# Designing a nanobody against a Phycisphaerae DNA-binding protein

The target is a DNA-binding protein from Phycisphaerae, or possibly one domain of it: MIEENKKPLYLGAMARCLRVPATWLRAEADAGRIPHLRAGSALLFDPEVVERIVLDRLRESSTRTKGGDE

The starting nanobody, numbered sequentially along its chain, is: QVQLVESGGGPVEAGGSLRLSCAASGRTSGVLIRAWFRQAPGKEREFLSVLSWRGNLASIADSVKGRFTMSRDPAKITVYLQMNGLKPEDTAVYYCAAARTIYFLGGSFQDAISDWGQGTQVTVSS

Co-folded model of the target and the binder:
């Protein structure tokens, strides 16, 4: 879609974009580790915001993997 | 399986620039994340950059931020690492990498890499 990065995604669609189990994504959202909005019982995700968070987590995992110290 | 082939390495003078390329072939539709790492002699492999599945956002290691940028061609087959202001400490073998998911538990992104290229040598003199 021509404005795909502006559309919020429901849990299933967001999980499919990330290629993660939807149950994992829900757990991350419930824990506050992945930003989302609640609309009633549904979770909505901004794909651009989620993308930024995920990339930064990947970078941080790669630069902090030395057990917390050198 | 995905085959990754780096190119564009070689000798370069300090202060110079290089652009590395990494072409992907095989089951490329299964690749979600492309990244660059490097390994200097006697050191552990070091993360440099990761590019989002949409190719519009990158996360760059602090050690090279402002000097290195990562991008992808419109066909989504080749990723690039533009390296400016090169220094002797940038001398290393540079690897491109691919991951099929961002789903990893308790480990580093390096552990989630499913495919590595053979590497290309960058040697920065002076």
């Amino acid at each position: 879609m021509i404005e795909e990065n502006k559309k919020p995604l429901y849990l299933g669609a967001m999980a499919r974009c990330l290629r993660v189990p939807a149950t994992w994504l829900r757990a991350e959202a419930d824990a506050g580790r992945i930003p989302h909005l609640r609309a009633g019982s549904a979770l909505l995700f901004d794909p651009e915001v989620v993308e930024r968070i995920v990339l930064d987590r990947l970078r941080e995992s790669s630069t902090r993997t030395k057990g917390g110290d050198e | 399986q995905v085959q990754l082939v780096e190119s564009g390495g070689g000798p370069v003078e300090a202060g110079g620039s290089l652009r590395l390329s990494c072409a992907a072939s095989g089951r490329t539709s299964g690749v979600l994340i492309r990244a660059w790492f490097r390994q200097a002699p006697g050191k552990e492999r070091e993360f440099l950059s990761v590019l989002s599945w949409r190719g519009n956002l990158a996360s760059i290691a602090d050690s090279v931020k402002g000097r290195f940028t990562m991008s992808r061609d419109p066909a989504k087959i080749t990723v690039y690492l533009q390296m400016n202001g090169l220094k002797p400490e940038d001398t290393a073998v540079y690897y491109c990498a691919a991951a099929r998911t961002i789903y990893f538990l308790g480990g580093s992104f390096q552990d989630a890499i499913s495919d590595w290229g053979q590497g290309t040598q960058v040697t920065v003199s002076s």

All structures and effects described here come from a structural model and remain unverified by measurement.

## 1. What do A58L and S108I do at the edges of the interface?

The starting design is our first template, the sequence each candidate is built on and compared with. Its A58, in CDR2, grazes target L55, while S108, in CDR3, grazes target S61. With both replacements, predicted affinity falls sharply. The model finds no reliable binding pose. Added bulk may crowd the interface or disturb a loop, but either replacement could be responsible.

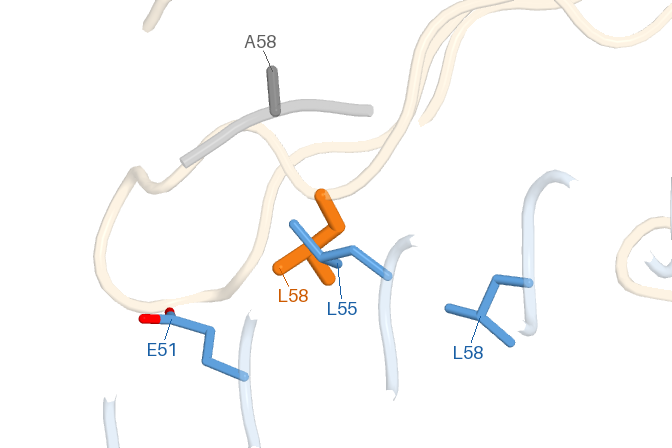
A58L overlaid on the template's pose near target E51, L55 and L58, with the old side chain gray, the new one orange and target residues blue. Dashes in these pictures mark polar contacts in a single prediction; some don't hold up in repeat predictions, and the text doesn't count them.

## 2. How does T101S affect a hydrogen bond?

T101, in the binder's CDR3, hydrogen-bonds to the backbone of target R19. Serine keeps the hydroxyl but lacks the methyl group. Predicted affinity is essentially unchanged. S101 rests against R19 without the hydrogen bond, suggesting that this bond contributes little. The template stays.

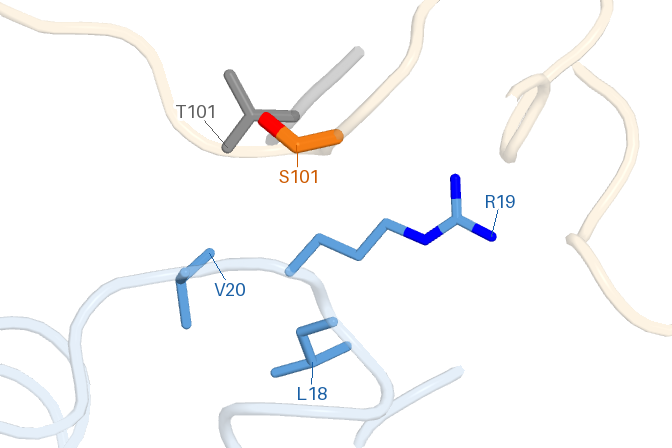
T101S beside target L18, R19 and V20.

## 3. What happens with T101P and F109Y?

Besides T101 and its bond to target R19, this candidate changes F109, which lies against target L58 and makes a backbone hydrogen bond to target S61. The modelled interaction gets weaker. No dependable pose emerges. Proline may constrain CDR3 awkwardly, or tyrosine's hydroxyl may be unwelcome beside leucine.

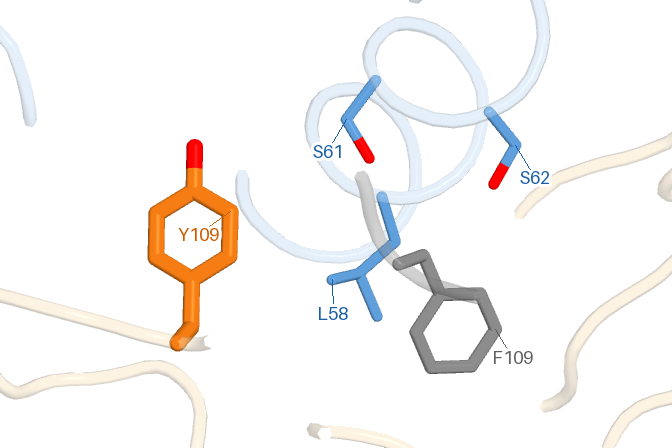
F109Y overlaid on the template's pose near target L58, S61 and S62.

## 4. What if CDR3 turns polar with I102S and F109N?

Binder I102 nestles among target L18, V20, W24, V54 and L58, a hydrophobic patch that F109 also reaches at L58. Predicted affinity is far lower. The model cannot place this candidate with confidence. Small polar side chains probably leave the greasy surface poorly covered, though the two effects cannot be separated.

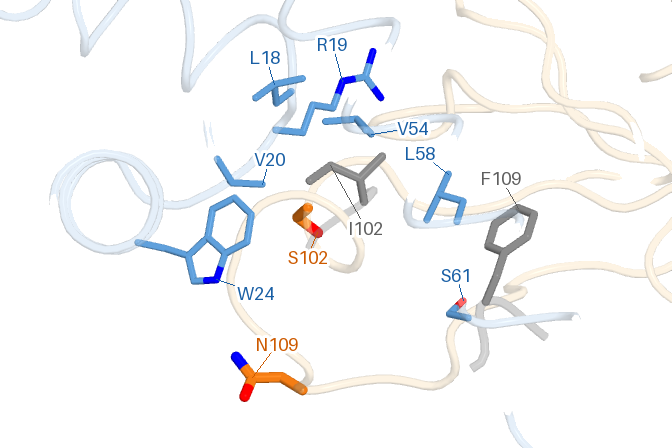
I102S and F109N overlaid on the template's pose near target L18, V20, W24, V54, L58 and S61.

## 5. How do N56G and F104L change things?

Binder N56, in CDR2, has no lasting contact with the target, whereas F104, in CDR3, touches target L58 and S61. Predicted affinity rises, and this candidate becomes the template. L104 keeps only the L58 contact, G56 stays clear of the target, and binder R54 gains a hydrogen bond to target N5. Leucine may fit more neatly, or glycine may ease the CDR2 turn.

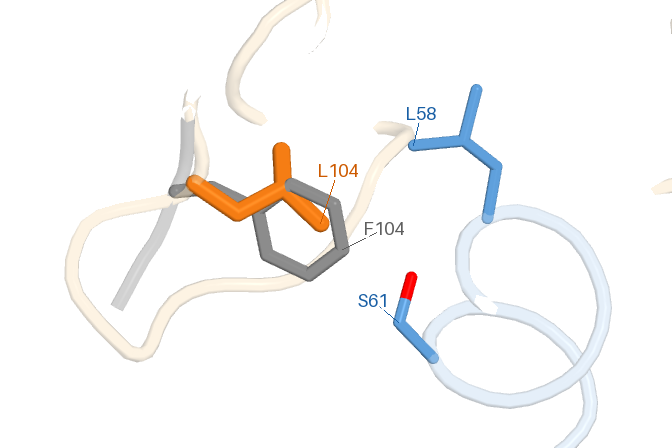
F104L beside target L58 and S61.

## 6. What comes of Y103R and F109G?

Binder Y103 covers target V20, P21 and W24, and F109 still meets target L58 and S61. The modelled interaction gets much weaker. There is no trustworthy pose to inspect. Arginine brings charge to a nonpolar surface and glycine removes a side chain altogether, so either could undermine the hydrophobic contact.

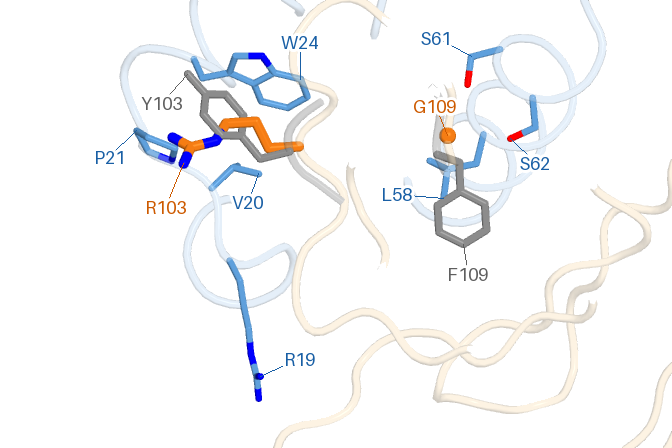
Y103R and F109G with target V20, P21, W24, L58 and S61.

## 7. Where do V31T and S59K lead?

Binder V31, in CDR1, only brushes target R19. Binder S59, in CDR2, sits against target L55 and R59 and hydrogen-bonds to target D56 and R59. Predicted affinity drops steeply. The pose becomes uncertain. Lysine is the likelier culprit, since it swaps a compact hydrogen-bonding group for a long positive one near target arginines, but V31T may contribute.

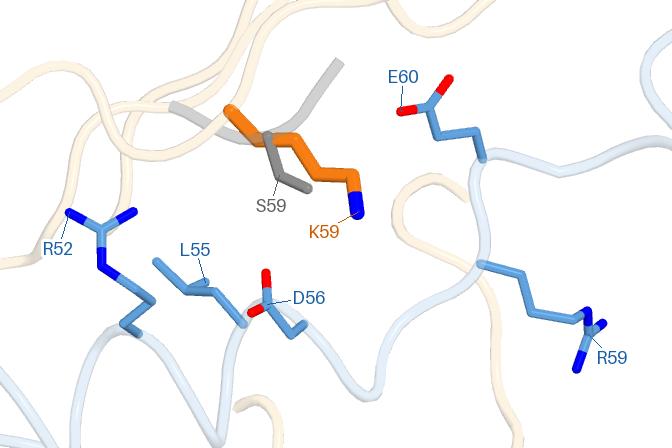
S59K among target R52, L55, D56 and R59.

## 8. What about A58E with F109L?

In the current template, binder A58 makes a backbone hydrogen bond to target R52, while F109 contacts target L58 and bonds to S61. Predicted affinity is lower. E58 preserves its backbone bond but forms no salt bridge. L109 still touches target L58, its backbone bond shifts to target S62, and binder R54 loses its bond to target N5. Leucine may fill the ring's space imperfectly, though the glutamate could also carry a cost.

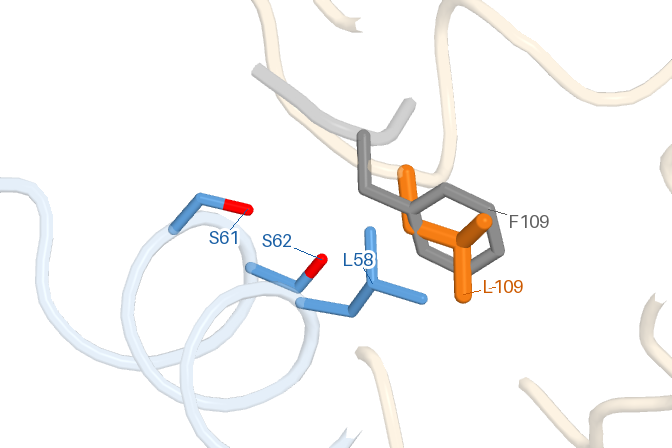
F109L beside target L58, S61 and S62.

## 9. What does trimming with S29G and T101G do?

Binder S29, in CDR1, and T101 now both make only glancing contact with target R19. Predicted affinity holds about level. G29 still skims R19, G101 skims target L18, and the bond from binder R54 to target N5 disappears. Neither side chain, nor that bond, seems essential. The template is unchanged.

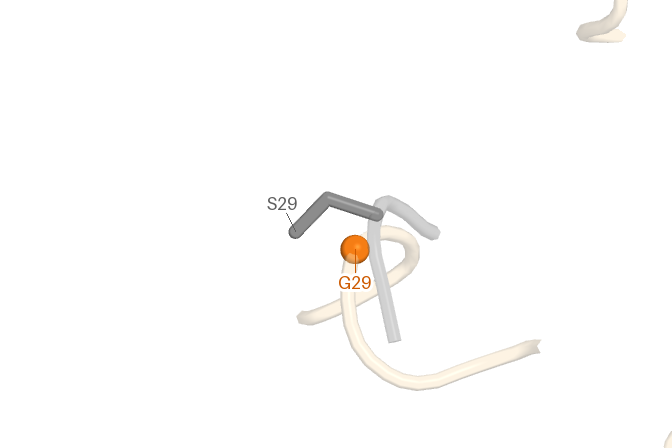
S29G, with no target residue close enough to draw.

## 10. What follows from S29N and R54K?

Binder S29 lightly touches target R19. Binder R54, in CDR2, hydrogen-bonds to target N5 and the backbone of E4, and leans on target P47 and E51. The modelled interaction is about as strong as before. N29 gains a backbone bond to R19, while K54 retains just a faint contact with E51. The changes may offset each other, or both may matter little. Neither is kept.

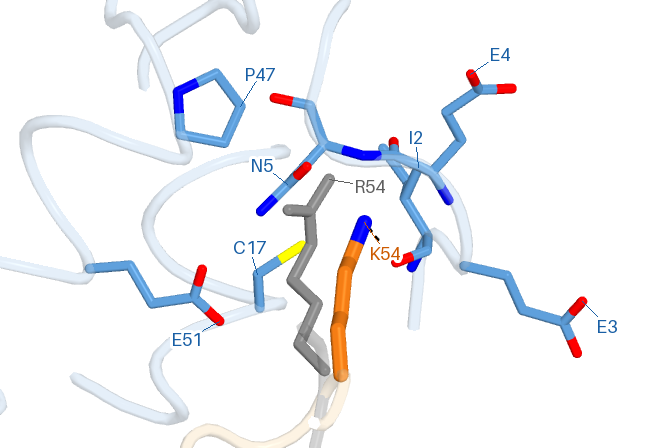
R54K near target E4, N5, P47 and E51.

## 11. How does the interface respond to S59E and I102V?

Binder S59 bonds to target D56 and R59, and I102 sits among target L18, V20, V54 and L58. Predicted affinity falls a long way. The model settles on no convincing pose. Glutamate could be repelled by D56 or simply be too long, while valine offers the hydrophobic patch one less carbon. Their shares of the loss are unknown.

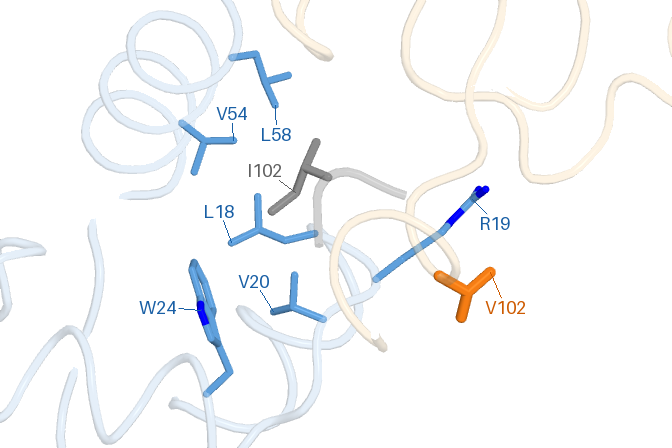
I102V overlaid on the template's pose near target L18, V20, W24, V54 and L58.

## 12. What is the effect of G55S and R100D?

Binder G55, in CDR2, has no persistent target contact, and R100, in CDR3, just reaches target R19. The modelled interaction gets stronger, so both replacements enter the template. S55 hydrogen-bonds to target E51, which binder L57 no longer touches. D100 remains at the fringe of R19. The new bond may help, as may reversing a positive charge near an arginine, although no salt bridge appears there.

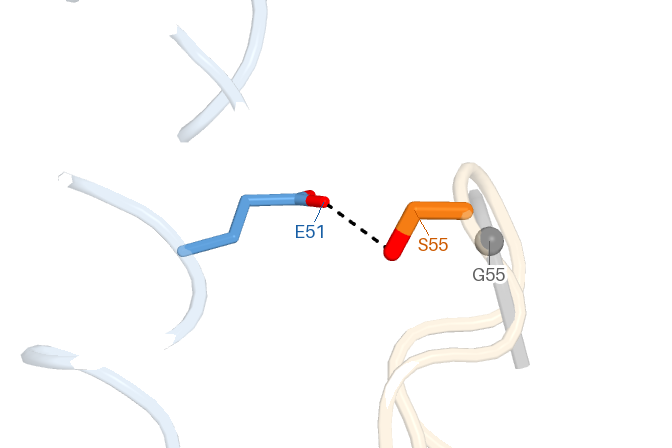
G55S beside target E51.

## 13. What do G107H and F109Y do together?

Binder G107, in CDR3, grazes target S61, the residue that F109 bonds to while resting on target L58. Predicted affinity falls. H107 still only grazes S61, and Y109 keeps the L58 contact but loses the backbone bond. Either replacement might shift the loop. Both candidates carrying F109Y have lower predicted affinity, which casts suspicion on tyrosine without isolating it.

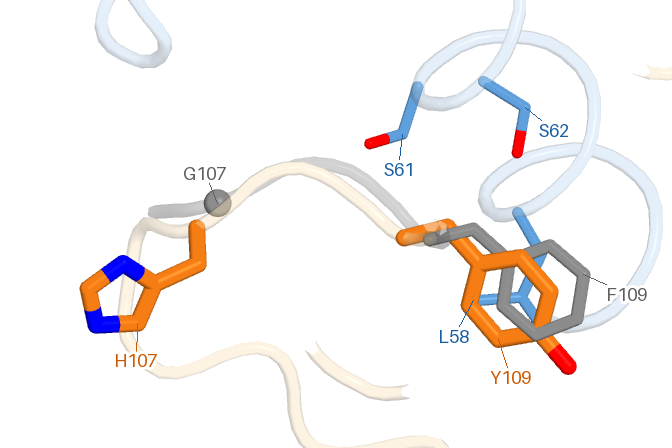
F109Y and G107H near target L58, S61 and S62.

## 14. How do the longer side chains of L32M and S59R fare?

Binder L32, in CDR1, lies against target R19, and S59 has its hydrogen bonds to target D56 and R59. Predicted affinity is lower than the template's. M32 additionally reaches target L18. The new arginine forms a salt bridge with target D56 but sits close to the positive target R52 and R59.

Other contacts shift too: binder L57 trades target E48 for R52 and L55, binder I60 gains a backbone bond to target R59, and I102 loses target V20. Repulsion and rearrangement may outweigh the salt bridge, though methionine's part is unresolved.

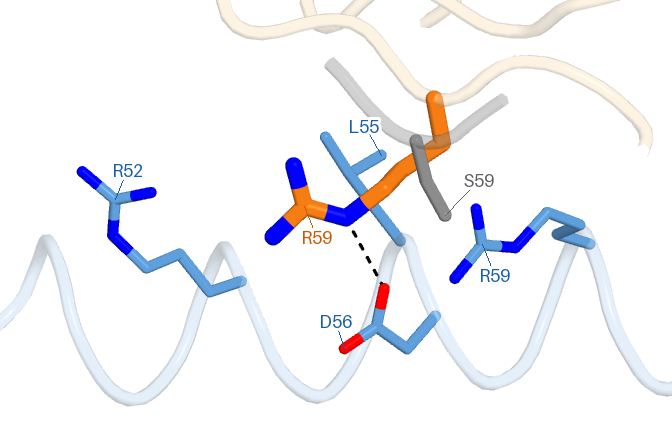
S59R among target R52, L55, D56 and R59.

## 15. What does Y103M do alone?

The ring of binder Y103 lies across target V20, P21 and W24. With methionine in its place, predicted affinity is higher, and the replacement joins the template. M103 touches the same residues, while neighboring I102 gains target W24 and gives up target L58. A flexible nonpolar chain probably adapts to this surface better than a rigid ring.

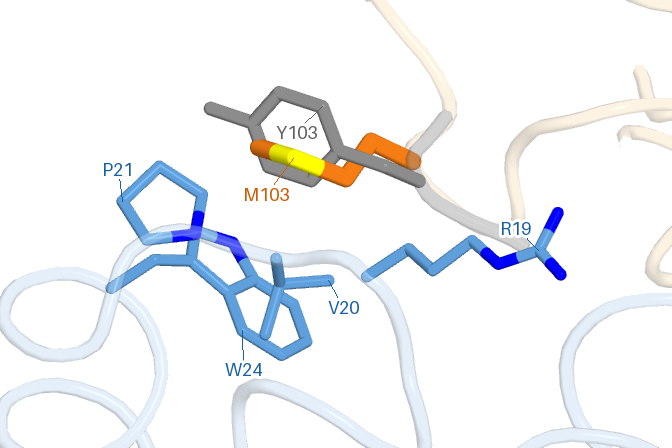
Y103M beside target V20, P21 and W24.

## 16. Does V31I make a difference?

Binder V31 has only a marginal contact with target R19. Predicted affinity hardly moves. Isoleucine is just as peripheral, so its extra carbon apparently finds nothing useful to cover. The template keeps valine.

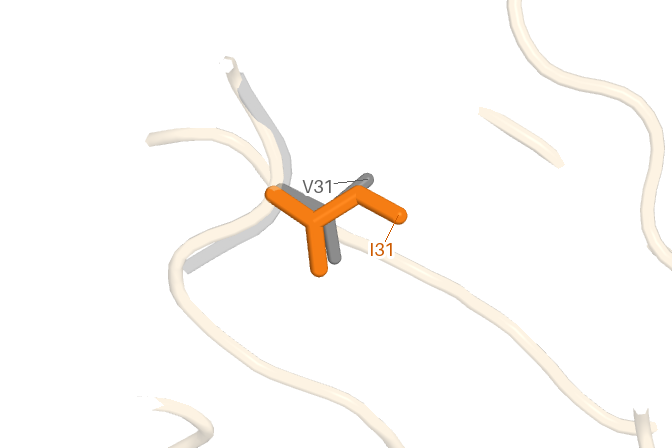
V31I, with no target residue near enough to show.

## 17. What does T101S do in this template?

By now, binder T101 has no consistent contact with the target. The modelled interaction again stays much the same. S101 makes no lasting contact either, and although binder R54 regains its bond to target N5, that bond again appears to count for little. Threonine stays.

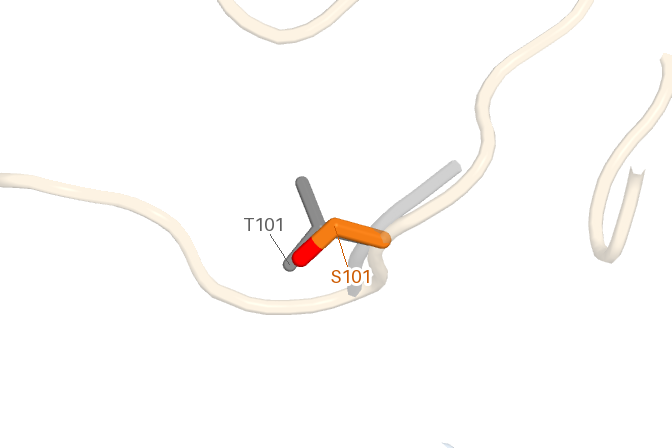
T101S, with no target residue within drawing range.

## 18. What does a ring bring in A58F?

Binder A58 meets target R52 through a backbone hydrogen bond. Predicted affinity shows no clear change, and the template stands. F58 makes the same bond, which needs no particular side chain. Tolerance of a ring here suggests that bulk at this position alone does not explain the first candidate's result, although the template has since changed.

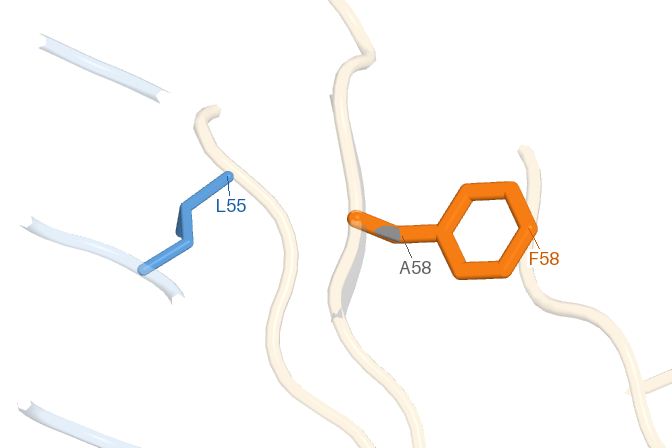
A58F near target L55.

## What does this target want from a binder?

The best design is candidate 15, which carries G55S, N56G, R100D, Y103M and F104L. Its predicted affinity is far higher than the starting design's, and the model is confident in its interface.

Its sequence is: QVQLVESGGGPVEAGGSLRLSCAASGRTSGVLIRAWFRQAPGKEREFLSVLSWRSGLASIADSVKGRFTMSRDPAKITVYLQMNGLKPEDTAVYYCAAADTIMLLGGSFQDAISDWGQGTQVTVSS

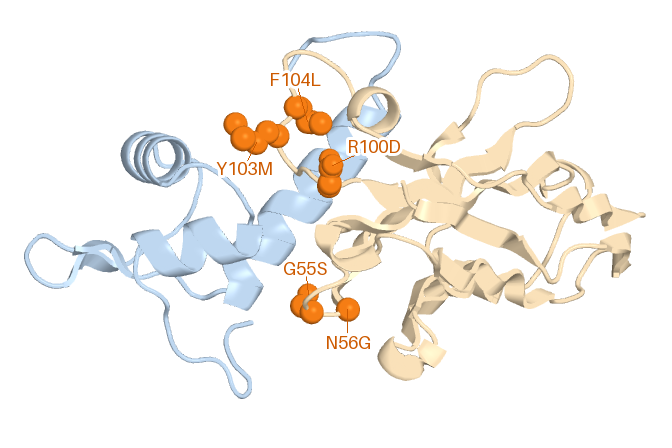
The final complex, with the target pale blue, the binder pale orange and side chains that differ from the start as orange spheres.

The predictions favor hydrophobic CDR3 side chains over the target's nonpolar patch: I102 against V20, W24 and V54, M103 across V20, P21 and W24, and L104 and F109 against L58. Binder I33 and V50 also touch target L58. Methionine at 103 is the only gain traced to a single replacement. Every candidate altering I102 or F109 has lower predicted affinity, though always with a second replacement present.

In CDR2, the predictions favor small hydroxyl side chains. Binder S52 and S55 hydrogen-bond to target E51, which also forms a salt bridge with binder R54, while binder S59 bonds to target D56 and R59. Candidates with lysine, glutamate or arginine at binder position 59 all fare worse, again in paired replacements.

Binder positions 29, 31, 54, 58 and 101 each tolerate some change without a predicted gain. The model's results argue mainly against making the hydrophobic CDR3 contacts polar, giving up the phenylalanine at 109, or putting a long charged side chain at binder position 59.